# Ranking minibinder variants against dihydroneopterin aldolase

The target is dihydroneopterin aldolase from Rhodospirillales.

Target sequence: MRISEATLVLRGFEVQASIGIHDFEKAAPQRLLIDIELTLNSAARPEADHIDHVVDYDFLRTETAKLLTARHYELQETLCHDIAEFCLARSEVRHVSVYSRKPDVYPDCESVGFRLMASK

Starting binder: GVMEIKERLRALGEEVGVDPQDLSWLEVIMAMYAEKGKADPELEQYVLARLKRLKEKYAVQPGKEEFAEVAEELMEAIRQ

All structures and binding outcomes here come from computation, not measurement.

## Design 1: Y46V

Problem: In the starting binder, the first incumbent, Tyr46 on helix 3 rests against target Phe24, Glu25 and Val105. Would Y46V make the binder better?

Solution: Probably not; it looks far worse and is dropped. Valine reaches only target Phe24, suggesting that it is too short to span the surface the aromatic ring covers.

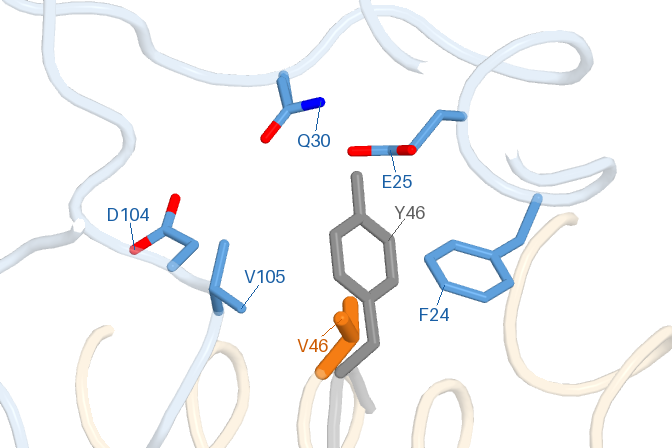
Y46V, with the old side chain in gray, the new one in orange, and target Phe24, Glu25, Gln30, Asp104 and Val105 in blue. These views use one predicted model apiece and draw its polar contacts as dashes; the text counts only contacts that most of the models share.

## Design 2: L48K

Problem: Binder Leu48, on helix 3, lies against target Pro107. Determine whether predicted binding rises after L48K.

Solution: No, it stays about flat, and the incumbent stands. Lysine still meets Pro107, probably using its hydrocarbon stem as leucine does. Binder Arg50 loses its salt bridge to target Asp104 with little apparent net cost.

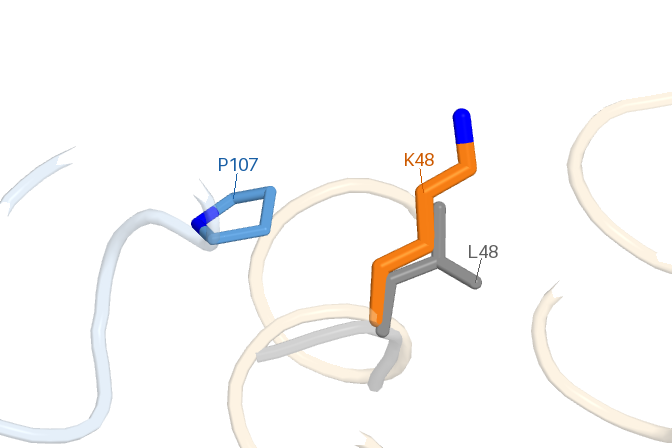
L48K beside target Pro107.

## Design 3: Y46N

Problem: Binder Tyr46 spans target Phe24, Glu25 and Val105. Is the interaction likely to be reinforced by Y46N?

Solution: No, it is likely undermined severely, so tyrosine stays. The variant cannot be placed reliably on the target, leaving its contacts unknown. A small polar amide is presumably a poor substitute for a broad ring.

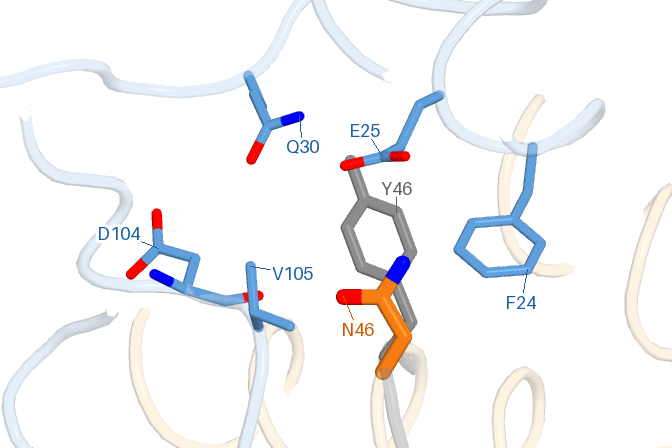
Y46N laid onto the incumbent's pose, near target Phe24, Glu25 and Val105.

## Design 4: R53H

Problem: Binder Arg53, on helix 3, packs against target Asp104 and forms a salt bridge with it. It also hydrogen-bonds to the target backbone at Pro103, Cys109 and Glu110, and sits near target Arg31. Would R53H make the binder better?

Solution: Probably, yes, and this design becomes the incumbent. Histidine hydrogen-bonds to Arg31 and touches both it and Asp104, while binder Tyr46 gains contact with target Gln30. Trading repulsion between arginines for a hydrogen bond may outweigh the lost salt bridge and backbone bonds.

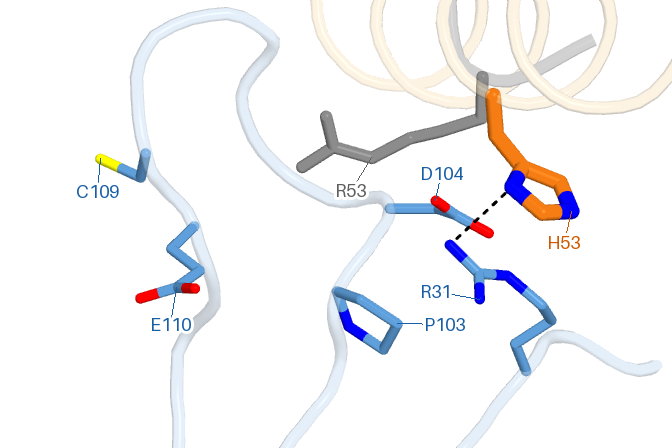
R53H among target Arg31, Pro103, Asp104, Cys109 and Glu110.

## Design 5: V28P

Problem: Binder Val28, on helix 2, contacts target Ala27. Determine whether predicted binding rises after V28P.

Solution: Yes, it rises, and V28P joins R53H in the incumbent. Proline only grazes target Ala27 and Ala28, so its own contacts do not explain the gain.

Elsewhere, binder Arg50 gains a hydrogen bond to the backbone of target Pro29 and contact with target Gln30, and binder Lys52 packs against target Pro107. The salt bridges from binder Lys36 and Arg50 to target Asp23 and Asp104, respectively, disappear. Proline constrains the backbone and can bend a helix, so it may change how the binder is seated.

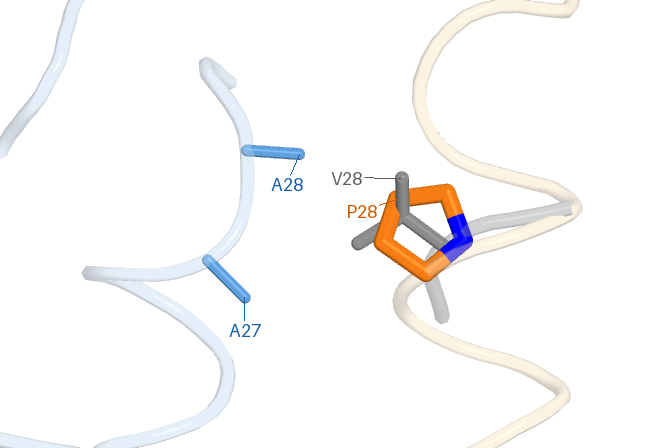
V28P beside target Ala27 and Ala28.

## Design 6: D40Y

Problem: Asp40, in a binder loop, just brushes target Phe24. Is the interaction likely to be reinforced by D40Y?

Solution: No, it is likely left as is, and the edit is not kept. Tyrosine hydrogen-bonds to target Asp23 and lies against Asp23 and Phe24. The cost of ordering a loop residue might offset these additions.

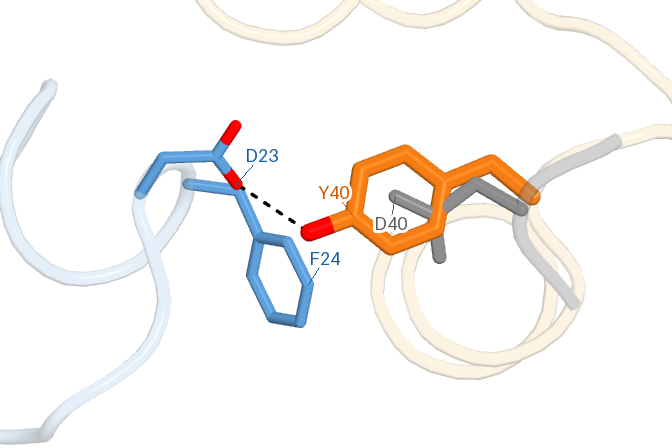
D40Y beside target Asp23 and Phe24.

## Design 7: H53D

Problem: Binder His53 touches target Arg31 and Asp104, hydrogen-bonding to the former. Would H53D make the binder better?

Solution: Probably not; it looks much worse, and histidine stays. Aspartate forms a salt bridge with Arg31 but also presses a negative charge against Asp104. That repulsion, with the cost of stripping water from a carboxylate, plausibly outweighs the attraction.

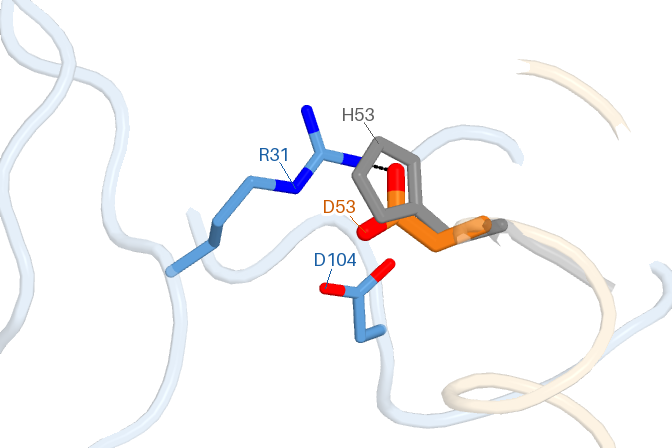
H53D with target Arg31 and Asp104.

## Design 8: Q45L

Problem: Binder Gln45, on helix 3, rests on target Pro107. Determine whether predicted binding rises after Q45L.

Solution: No, it stays roughly level, so the incumbent holds. Leucine touches target Tyr106 as well as Pro107, but perhaps buries too little extra surface to matter.

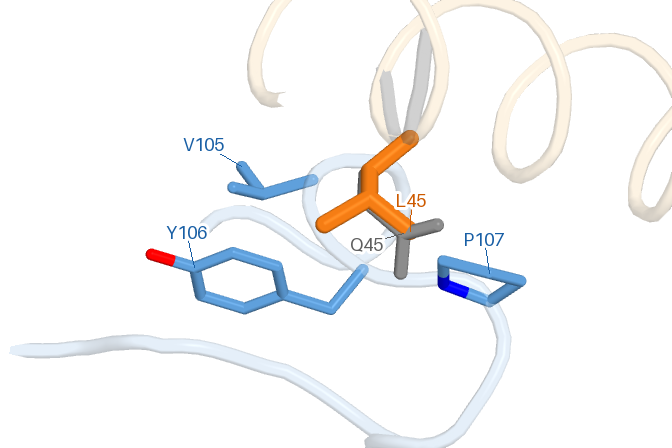
Q45L near target Val105, Tyr106 and Pro107.

## Design 9: E42M

Problem: Binder Glu42, on helix 3, leans on target Phe24. Is the interaction likely to be reinforced by E42M?

Solution: No, it is likely much the same, and glutamate remains. Methionine keeps the Phe24 contact and adds target His22. Restraining its flexible side chain may cost about as much as that contact returns.

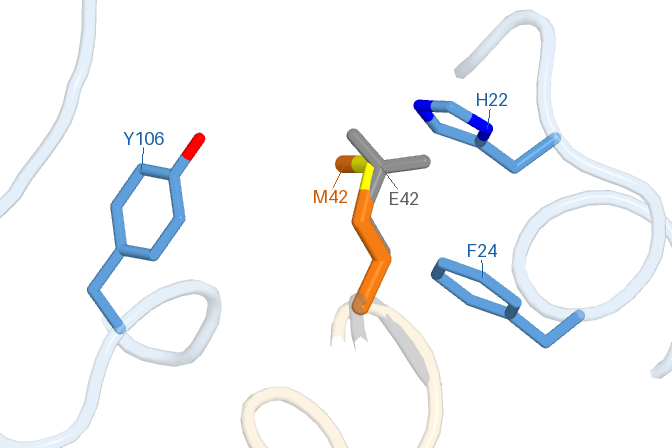
E42M near target His22, Phe24 and Tyr106.

## Design 10: A49F

Problem: Binder Ala49, on helix 3, sits against the target loop of Asp104, Val105, Tyr106 and Pro107. Would A49F make the binder better?

Solution: Probably not; it looks far worse and is set aside. Phenylalanine meets the same loop residues, but its neighbors suffer. Binder Tyr46 loses target Glu25, binder Leu48 loses target Pro107, and binder Lys52 loses its hydrogen bond to that proline's backbone. The ring seems to wedge the helix away from the target.

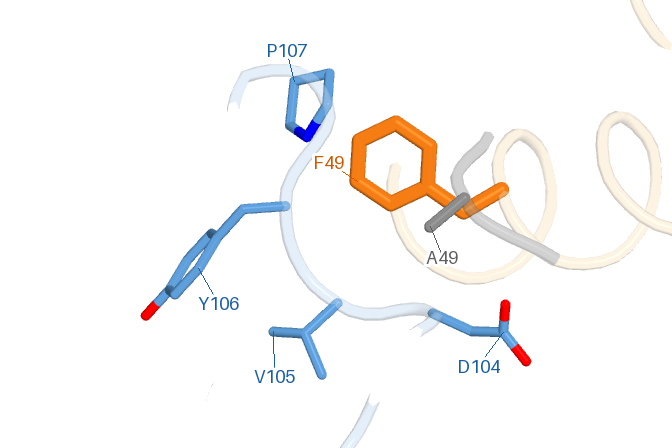
A49F with target Asp104, Val105, Tyr106 and Pro107.

## Design 11: E42T

Problem: Binder Glu42 contacts target Phe24. Determine whether predicted binding rises after E42T.

Solution: No, it stays essentially flat, and the incumbent is unchanged. Threonine still touches Phe24, although binder Ile29 no longer does. With glutamate, methionine and threonine faring alike, neither charge nor length appears decisive here.

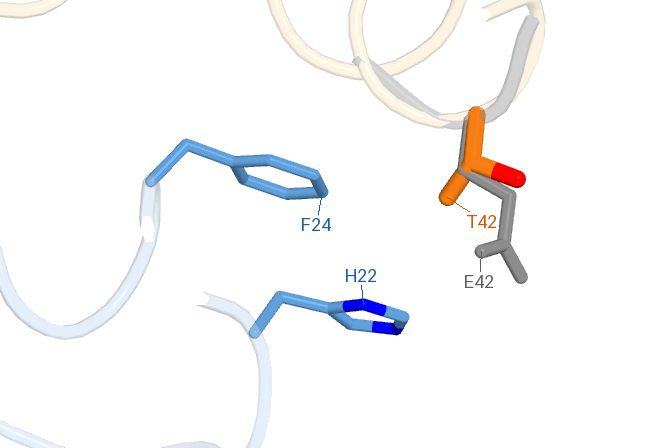
E42T near target His22 and Phe24.

## Design 12: Y46L

Problem: In the incumbent, Tyr46 lies against target Phe24 and Glu25. Is the interaction likely to be reinforced by Y46L?

Solution: No, it is likely undermined, and tyrosine is retained. Leucine contacts only Phe24, and binder Arg50 loses its hydrogen bond to the backbone of target Pro29. Hydrophobicity alone apparently cannot replace the reach and flat shape of tyrosine.

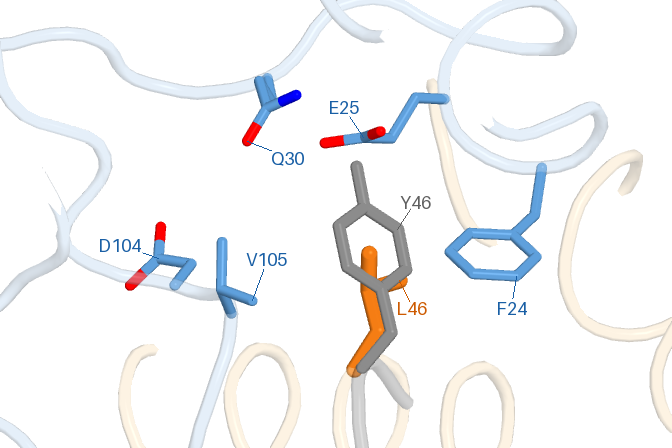
Y46L near target Phe24, Glu25 and Gln30.

## Design 13: Y46T

Problem: Binder Tyr46 touches Phe24 and Glu25 on a target helix. Would Y46T make the binder better?

Solution: Probably not; it looks worse and is not carried forward. Threonine keeps Phe24 and hydrogen-bonds to the backbone of target Asp104, while its own backbone bonds to that of target Val105. Binder Trp25 also engages target Pro29 and Asp104. However, the Glu25 contact goes, and binder Ala49 loses Val105. The new contacts seem unable to repay the loss of the ring.

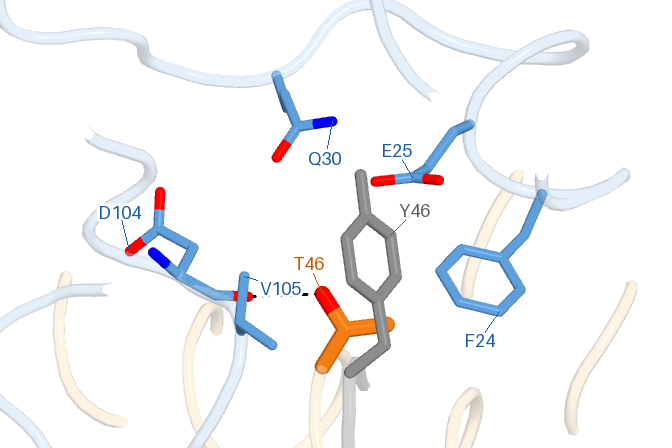
Y46T near target Phe24, Glu25, Asp104 and Val105.

## Design 14: H53Y

Problem: Binder His53 hydrogen-bonds to target Arg31 and lies against both it and target Asp104. Determine whether predicted binding rises after H53Y.

Solution: No, it falls sharply, and the incumbent stands. Tyrosine touches Arg31 but gives up the hydrogen bond and the Asp104 contact. New contacts from binder Trp25 to target Pro29 and Asp104 do not make up the difference. Histidine probably suits this spot because it is compact, usually neutral and able to hydrogen-bond.

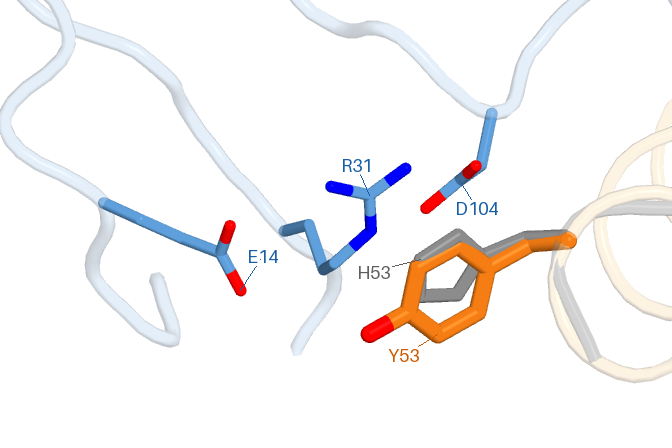
H53Y near target Glu14, Arg31 and Asp104.

## Design 15: Q21E

Problem: Binder Gln21, on helix 2, makes only glancing contact with target Gln16. Is the interaction likely to be reinforced by Q21E?

Solution: No, it is likely left as is, so glutamine stays. Glutamate settles more fully against Gln16 but forms no salt bridge, which may be why the added charge changes little.

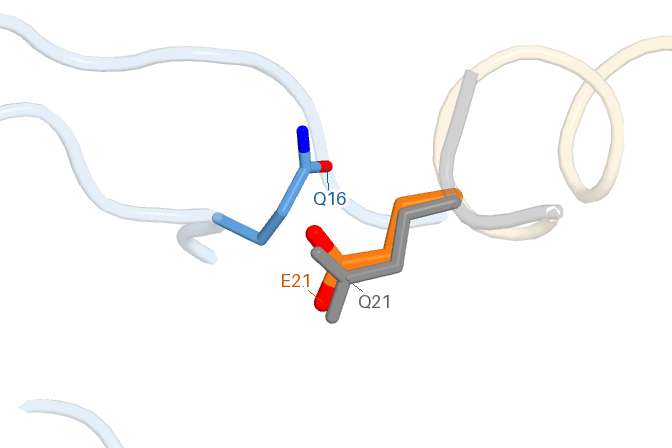
Q21E beside target Gln16.

## Design 16: A49I

Problem: Binder Ala49 meets the target loop from Asp104 to Pro107. Would A49I make the binder better?

Solution: Probably not; it looks worse, and alanine remains. Isoleucine touches the same loop, but binder Tyr46, Leu48 and Lys52 lose the same contacts as with phenylalanine. Similar damage from differently shaped side chains points to a lack of room.

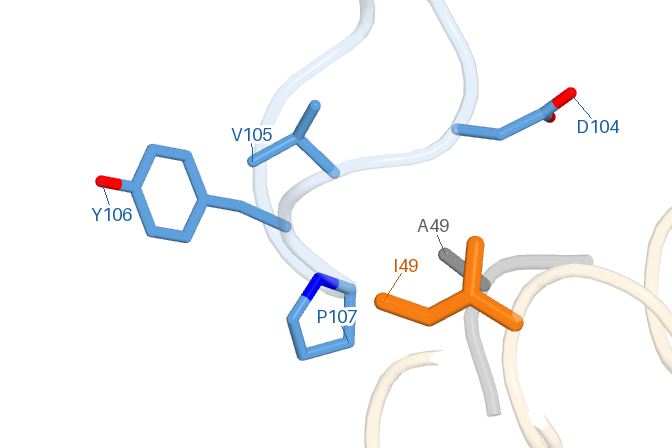
A49I with target Asp104, Val105, Tyr106 and Pro107.

## Design 17: R50A

Problem: Binder Arg50, on helix 3, hydrogen-bonds to the backbone of target Pro29 and rests on target Gln30. Determine whether predicted binding rises after R50A.

Solution: No, it falls, so arginine is kept. Alanine makes no lasting contact with the target, presumably because its methyl group can neither reach that far nor donate a hydrogen bond.

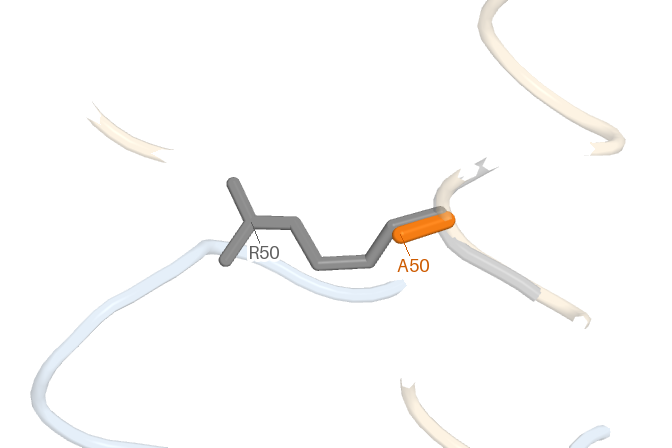
R50A with the incumbent laid onto the variant's pose, and no target residue near enough to draw.

## What this target wants from a binder

The best design overall carries R53H and V28P. It is predicted to be far better than the starting binder, and its interface is modelled with confidence.

Final binder: GVMEIKERLRALGEEVGVDPQDLSWLEPIMAMYAEKGKADPELEQYVLARLKHLKEKYAVQPGKEEFAEVAEELMEAIRQ

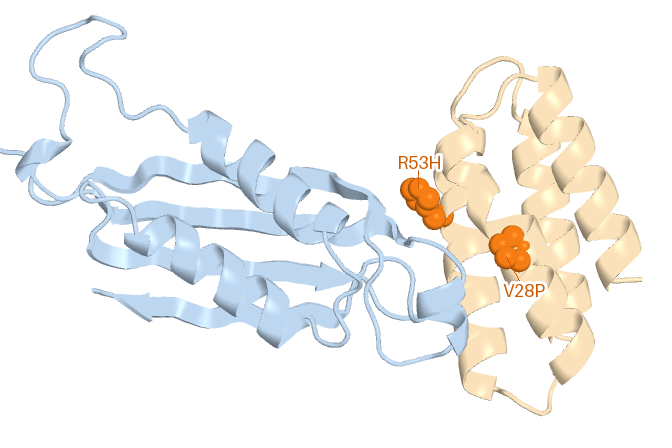
The final complex, with the target in pale blue, the binder in pale orange, and the V28P and R53H side chains as orange spheres.

The predictions favor an interface carried mainly by binder helix 3. Position 46 does best with tyrosine against target Phe24 and Glu25, while binder Ile29, Met32, Glu42 and Leu43 also surround Phe24. Position 49 needs a small side chain such as alanine, which appears to let binder Leu48 and Lys52 reach target Pro107. Position 50 favors a long hydrogen-bond donor, arginine, directed at the backbone of target Pro29. Position 53 favors histidine beside the opposite charges of target Arg31 and Asp104. On helix 2, proline is preferred to valine at 28, perhaps for its effect on the overall fit.

The predictions argue against smaller, nonaromatic residues at 46, bulk at 49 and trimming 50 to alanine. At 53, they disfavor arginine, aspartate and tyrosine. The edits tried at binder positions 21, 40, 42, 45 and 48 leave predicted binding about the same, even where they add contacts.